Substitutions in a minibinder against the Aquifex aeolicus 5'-3' exonuclease

The target is the 5'-3' exonuclease domain from Aquifex aeolicus: VEPQKIPDYLALVGDKVDNVPGIEGVGPKTAINILKKYGSVENILKNWEKFQREFPRAKKEDLELSYKLVKLYTDLDIELSEEDLKIKRPD

The starting minibinder is: GLSRREIVRLLRLSLDFARELSRRLGRLDFNVDFEIRFRGRLVPMYARARRGRFRIWMMDDDRVLEYTADEIERLERELQ

Structure prediction before any mutation:
């Protein structure tokens, strides 16, 4: 199954509610394009020199902190089915 | 991609899950990362509760949709 991408997305975009700084200049559309190219925050960090050439103002420590904060705040990581939720279906 | 009706259903399911989780944990503040298996695919979801107020994120193809509980309820009314 694909790795979870929403925590990675939040790490890139930032989240003021949870004091996640994100990467300067990276909004929702840019974050999606970055994830399509790199796959994950971990891969961005492994390929930092390439990433920084594309985003010269990006600071590696900002992304490292942002990802750490998102992971720290994320209490659960679970897979559910529609049946597990037991909520009425539109059909 | 998911249809508008399918998106709203997944958002409702996720909101109801987050509310039930809050009730069972006795917590008004938490973040949860989860996936919903829907018609043979996994849909990445994320919920945040702060002071009993909820926000839901959902990955749909090449975009992340983000809605508060009030916005989800509004979308449901629009579909009726």
């Amino acid at each position: 199954v694909e790795p979870q991408k929403i925590p990675d997305y939040l790490a890139l975009v930032g989240d003021k509610v949870d004091n996640v700084p994100g990467i300067e200049g990276v909004g929702p559309k840019t974050a999606i394009n970055i994830l399509k190219k790199y796959g994950s925050v971990e891969n961005i960090l492994k390929n930092w020199e390439k990433f920084q050439r594309e985003f010269p103002r990006a600071k590696k420590e900002d992304l490292e902190l942002s990802y750490k904060l998102v992971k720290l705040y994320t209490d659960l990581d679970i897979e559910l089915s529609e049946e597990d939720l037991k909520i009425k279906r539109p059909d | 991609g998911l249809s508008r009706r399918e998106i709203v259903r997944l958002l409702r399911l996720s909101l109801d899950f987050a509310r039930e989780l809050s009730r069972r944990l006795g917590r008004l503040d938490f973040n949860v990362d989860f996936e919903i298996r829907f018609r043979g695919r996994l849909v990445p979801m994320y919920a945040r509760a702060r002071r009993g107020r909820f926000r839901i994120w959902m990955m749909d193809d090449d975009r992340v949709l983000e809605y508060t509980a009030d916005e989800i309820e509004r979308l449901e009314r629009e579909l009726q």

Nothing here is measured at the bench; structures and binding outcomes alike are computed predictions.

In the first round, do the binder substitutions M45F and W57F leave binding unchanged? Yes, predicted binding is about the same, so the starting design remains the current lead. Although the binder sits differently, F57 covers target I6 and L10 as tryptophan does, and position 45 still only grazes the target.

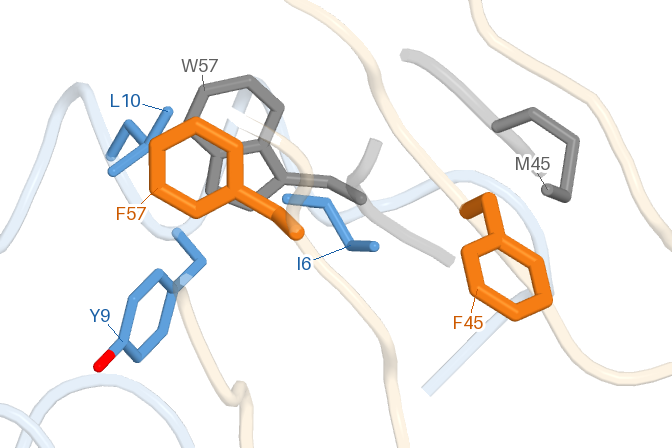
W57F and M45F near target I6, Y9 and L10, with old side chains gray, new ones orange and target residues blue. Dashes in these pictures mark polar contacts in a single prediction; the text follows the consensus of the predictions, so the two can differ.

Is P44A with D61E an upgrade or a downgrade? Neither; the prediction is a sideways move, and the pair is dropped. Binder position 44 trades a brush with target I6 for contact with P3, while neither acid at 61 finds a lasting partner.

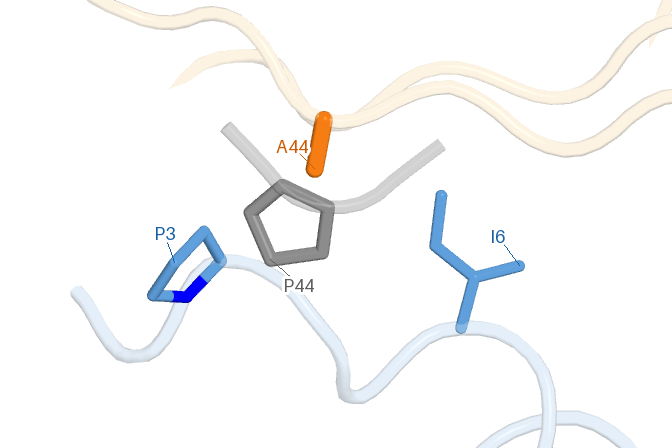
P44A beside target P3 and I6.

What is the predicted effect of M59D with D62W on binding? Negligible, so the current lead stays. Binder D59 keeps contact with target I6 and adds a hydrogen bond to the Q4 backbone. W62 gives up the salt bridge to target K36 but lies against Q4, I32, L35 and K36, so gains and losses may cancel.

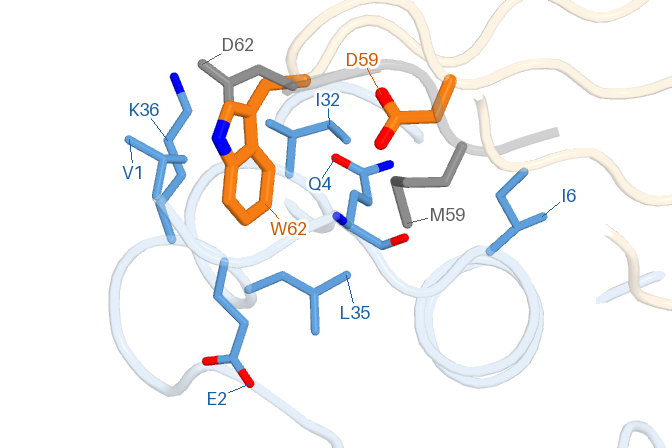
D62W and M59D with target Q4, I6, I32, L35 and K36.

Would the P44V and D62M variant bind more tightly or more loosely than the current lead? Neither; it is predicted to bind about as well and is set aside. Binder V44 reaches target P3, and M62 exchanges the salt bridge for contact with target Q4, I32 and K36. That charge pair again looks replaceable.

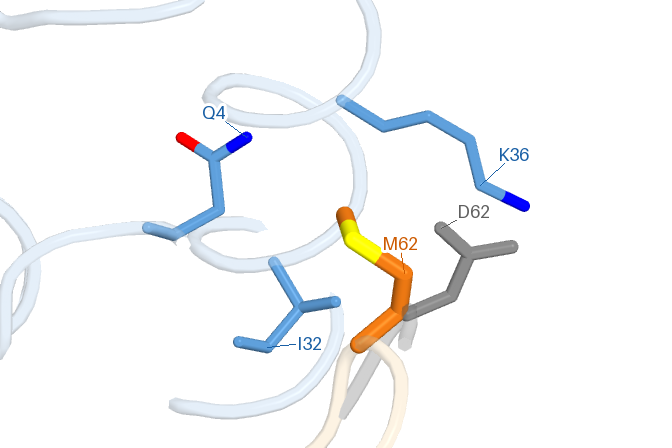
D62M beside target Q4, I32 and K36.

Are R9F and R63F bad news for binding? No, the prediction is neither good nor bad, and they are not kept. Binder position 9 loses its salt bridge to target E82 and rests against R89 in a shifted pose. Position 63 has little contact to lose.

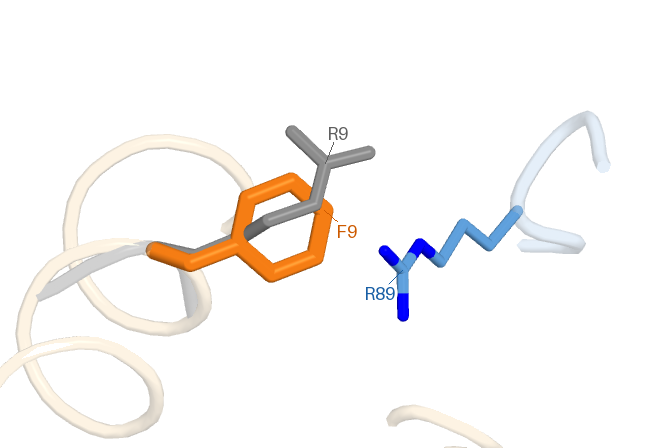
R9F near target R89, with the old binder laid onto the new pose.

Do R9F, V32L, F34I and M45F together leave binding unchanged? No, predicted binding goes down, and the set is rejected. The variant cannot be placed reliably, so its contacts are unknown. R9F and M45F each appear in a neutral round, which casts suspicion on the changes to binder V32 and F34, originally seated on target L76 and I78.

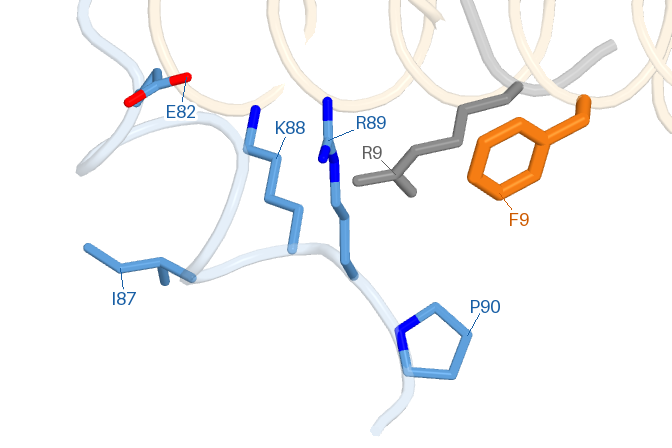
R9F with target E82, I87, K88, R89 and P90.

For binding, is D33G with V64M a step up or a step down? Neither, by prediction, and the current lead stands. Binder G33 loses contact with target P7 and removes a negative charge near target D77, while keeping the backbone hydrogen bonds to L76 and I78. M64 stays on target Y9 and adds I6.

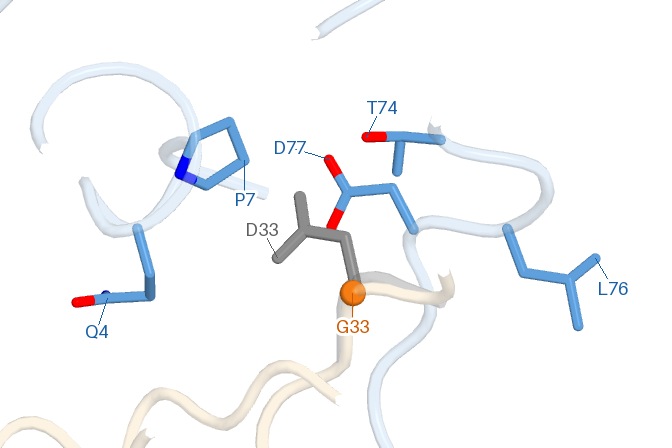
D33G among target Q4, P7, T74, L76 and D77.

Which verdict describes the predicted consequence of D33Y with M58F? Decline. No trustworthy pose emerges, and the pair is discarded. In the current lead, binder M58 only skims target I6, whereas D33 sits against target P7 where the two backbones pair. A tyrosine ring may crowd that junction, though M58F could share the blame.

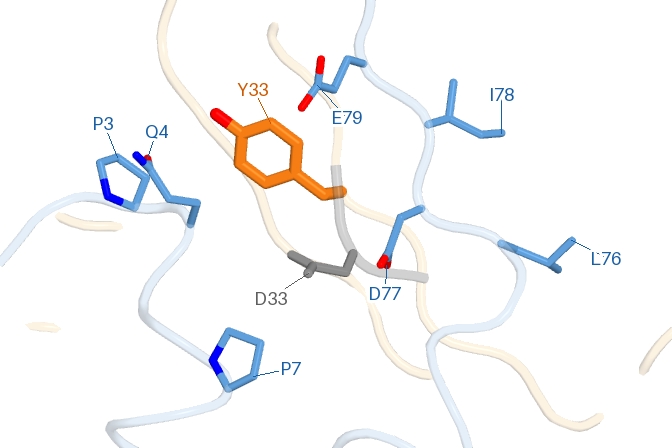
D33Y with target P7, L76, D77 and I78.

Does the D33N and R48K variant bind more tightly or more loosely than the current lead? More tightly, according to the prediction, and both substitutions carry forward. Binder N33 keeps the backbone pairing and hydrogen bonds to target Q4 and D77. K48 preserves the salt bridges to target D15 and D18 but leaves V17. Replacing repulsion from D77 with a hydrogen bond is a plausible cause, although neither substitution is tested alone.

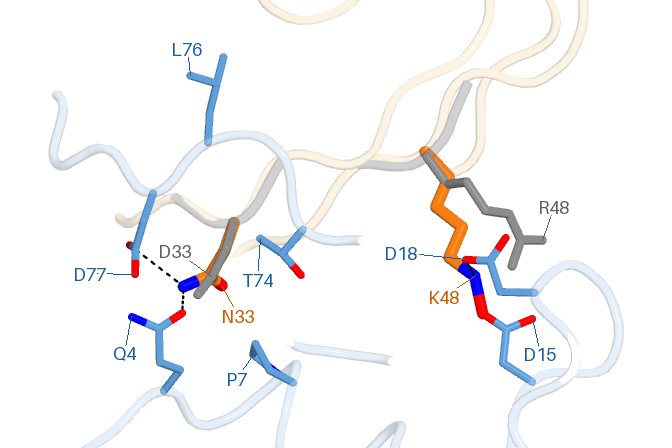
D33N and R48K with target Q4, P7, D15, D18 and D77.

Is the combination of R23Y, I36N, K48N and D62W bad news? Yes, predicted binding weakens, and it is dropped. Binder N48 offers only a hydrogen bond to target D18 in place of the salt bridges, and polar N36 largely loses the hold of isoleucine on target L85. Both losses could matter. W62 again swaps its salt bridge for broader contact, and position 23 stays out of the interface.

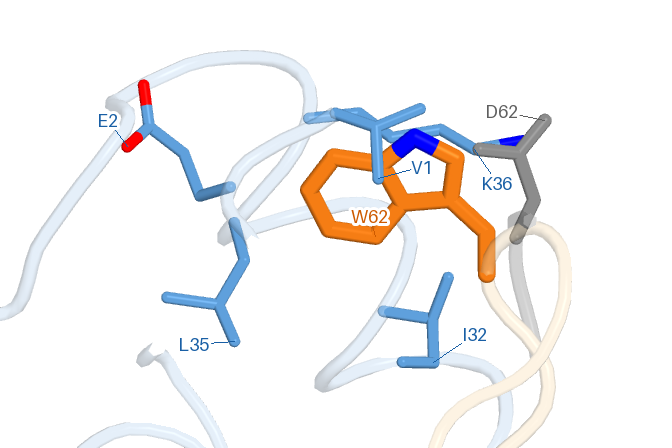
D62W with target V1, E2, I32, L35 and K36.

Is binding unchanged by L25V, N31I, V32Y and R37L? No, it is predicted to fall, so the current lead holds. Binder I31 touches target V70 and T74 but loses hydrogen bonds to D18 and D75. L37 loses the salt bridge to target E79 and backbone pairing with L80 and E82. V25 and Y32 find contacts in the shifted pose, apparently too little compensation for loosening the binder's first strand.

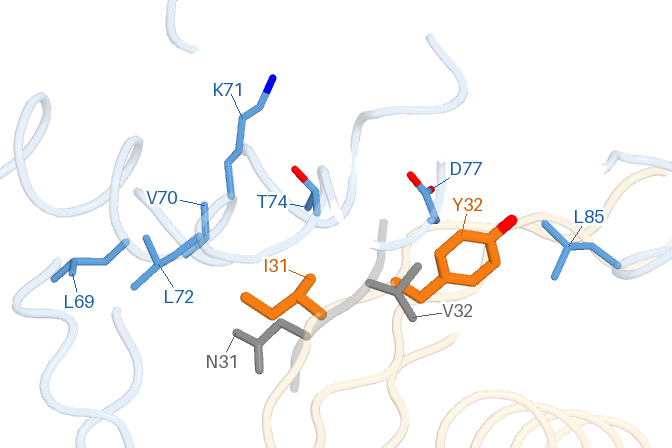
N31I and V32Y with target V70, T74, D77 and L85.

Is F30R with N33H an upgrade or a downgrade? A predicted downgrade, and neither is kept. Binder R30 gains a salt bridge to target D75, while H33 keeps the hydrogen bond to target D77 but loses the one to Q4. Hydrogen bonds from binder N31 and R37 also disappear, suggesting that the paired strands fit less well.

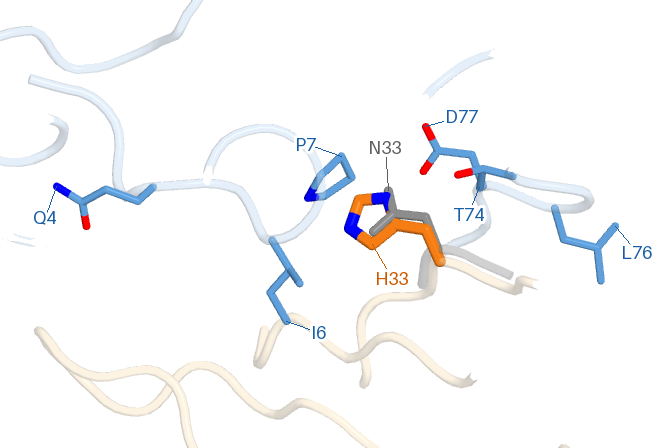
N33H among target Q4, P7, L76 and D77.

What do Y46L and K48E do to predicted binding? Collapse. The variant fares far worse, has no dependable pose and is rejected. In the current lead, binder Y46 covers target I6, P7 and L10 and hydrogen bonds to T74, a bond leucine's side chain cannot make. Glutamate at 48 would face target D15 and D18 with a like charge. Either change could be costly.

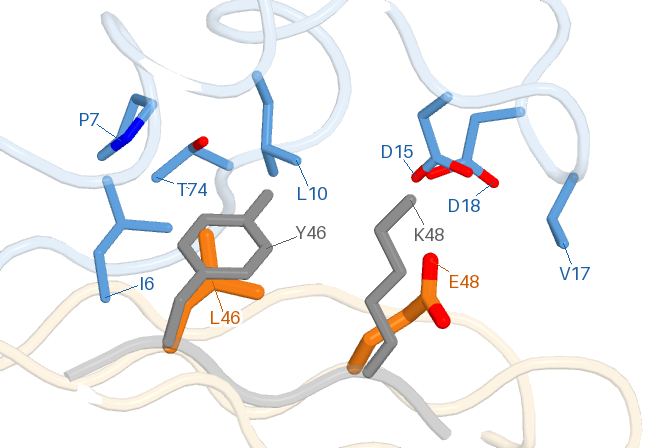
Y46L and K48E with target I6, P7, L10, D15, D18 and T74.

Would E20R, G26R, P44A and W57F make binding tighter or looser? Tighter, in the prediction, and all four enter the current lead. Binder A44 adds target P3 to its contact with I6, and position 57 moves from target I6 to L10. Neither arginine holds a lasting contact. As the pose shifts, binder N31 leaves target D18 and D75 for the backbone of V70, L72 and Y73. P44A and W57F each appear in earlier neutral pairs, and the contacts do not clearly explain this gain.

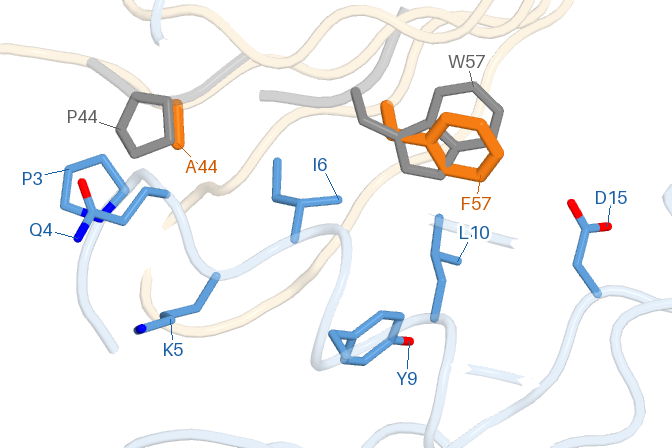
W57F and P44A with target P3, I6, Y9 and L10.

Do F17I, F34A, R50V and M58V spell bad news for binding? Yes, the predicted loss is large, and they are discarded. Binder V50 cannot keep the salt bridge to target D18. Yet I17 still meets target L80 and L85, A34 gains target I78, and position 58 remains marginal. The lost charge may matter, and removing two aromatic rings may also hollow out the binder's own core.

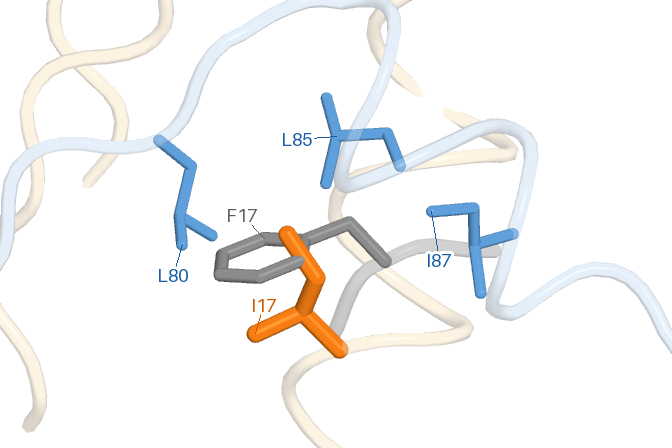
F17I beside target L80, L85 and I87.

Do L21V and M59W leave binding where it is? No, predicted binding goes up, and this variant becomes the current lead. On the binder's third strand, M59 touches target V1 and I6, whereas W59 spreads across Q4, K5, I6 and I32. V21 withdraws from target L76 and only brushes I78. The broad tryptophan ring is the likelier contributor, though the round does not separate the two.

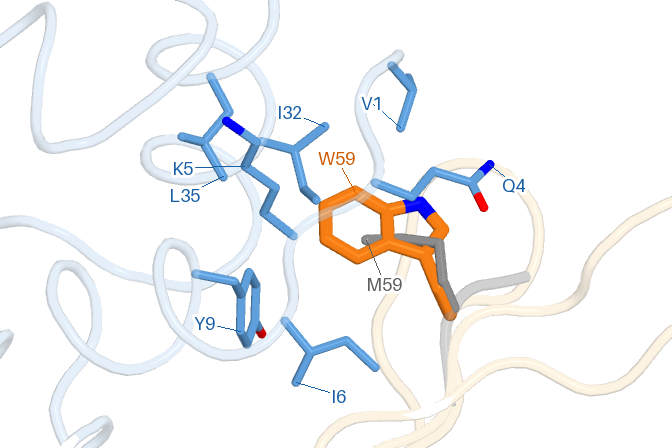
M59W with target V1, Q4, K5, I6 and I32.

Do V21L, L28D, D29T and W59M amount to an upgrade or a downgrade? A predicted downgrade, so the current lead stays. Binder L21 regains target L76, but M59 falls back to target V1 and I6. The result fits a benefit from tryptophan without proving one, since positions 28 and 29 change too, albeit with little target contact before or after.

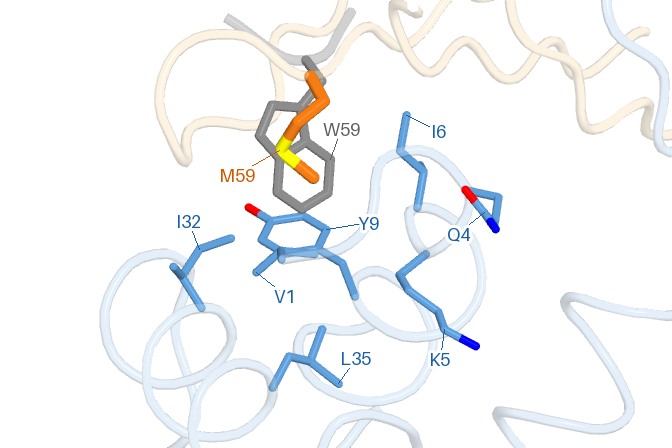
W59M with target V1, Q4, K5, I6 and I32.

The best design carries E20R, L21V, G26R, D33N, P44A, R48K, W57F and M59W. It is predicted to bind far better than the starting design, with moderate confidence in its modelled interface. Its sequence is: GLSRREIVRLLRLSLDFARRVSRRLRRLDFNVNFEIRFRGRLVAMYAKARRGRFRIFMWDDDRVLEYTADEIERLERELQ

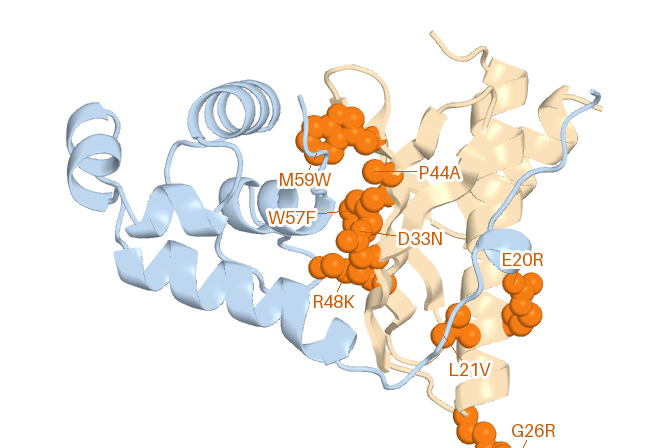
The final complex, with the target pale blue, the binder pale orange and side chains that differ from the start as orange spheres.

Because every round combines substitutions, the lessons for single positions are inferences. The predictions favor an aromatic face on the binder's sheet: Y46 over target I6, P7 and L10, F57 over target I6 and L10, and W59 reaching from target Q4 to I32. Beside it they favor positive charge, with binder K48, R50 and R55 meeting the acidic patch of target D15 and D18. Every variant that removes the positive charge at 48 or 50 fares worse.

Along the binder's first strand, the predictions favor N31, which hydrogen bonds to the target backbone at V70, a compact neutral N33 against target P7, and R37 paired with target E82. Hydrophobic side chains complete the interface, with binder F17 on target L80 and L85, binder L25 on target L76, and binder L10, L13 and F38 on target I87. Binder positions 9, 62 and 64 appear more forgiving.

The changes to avoid, on these predictions, are bulky rings at binder position 33, acids facing the target's acids, loss of the tyrosine at 46, shrinking F17 and F34 together, and sets of substitutions that disrupt the first strand's hydrogen bonds to the target.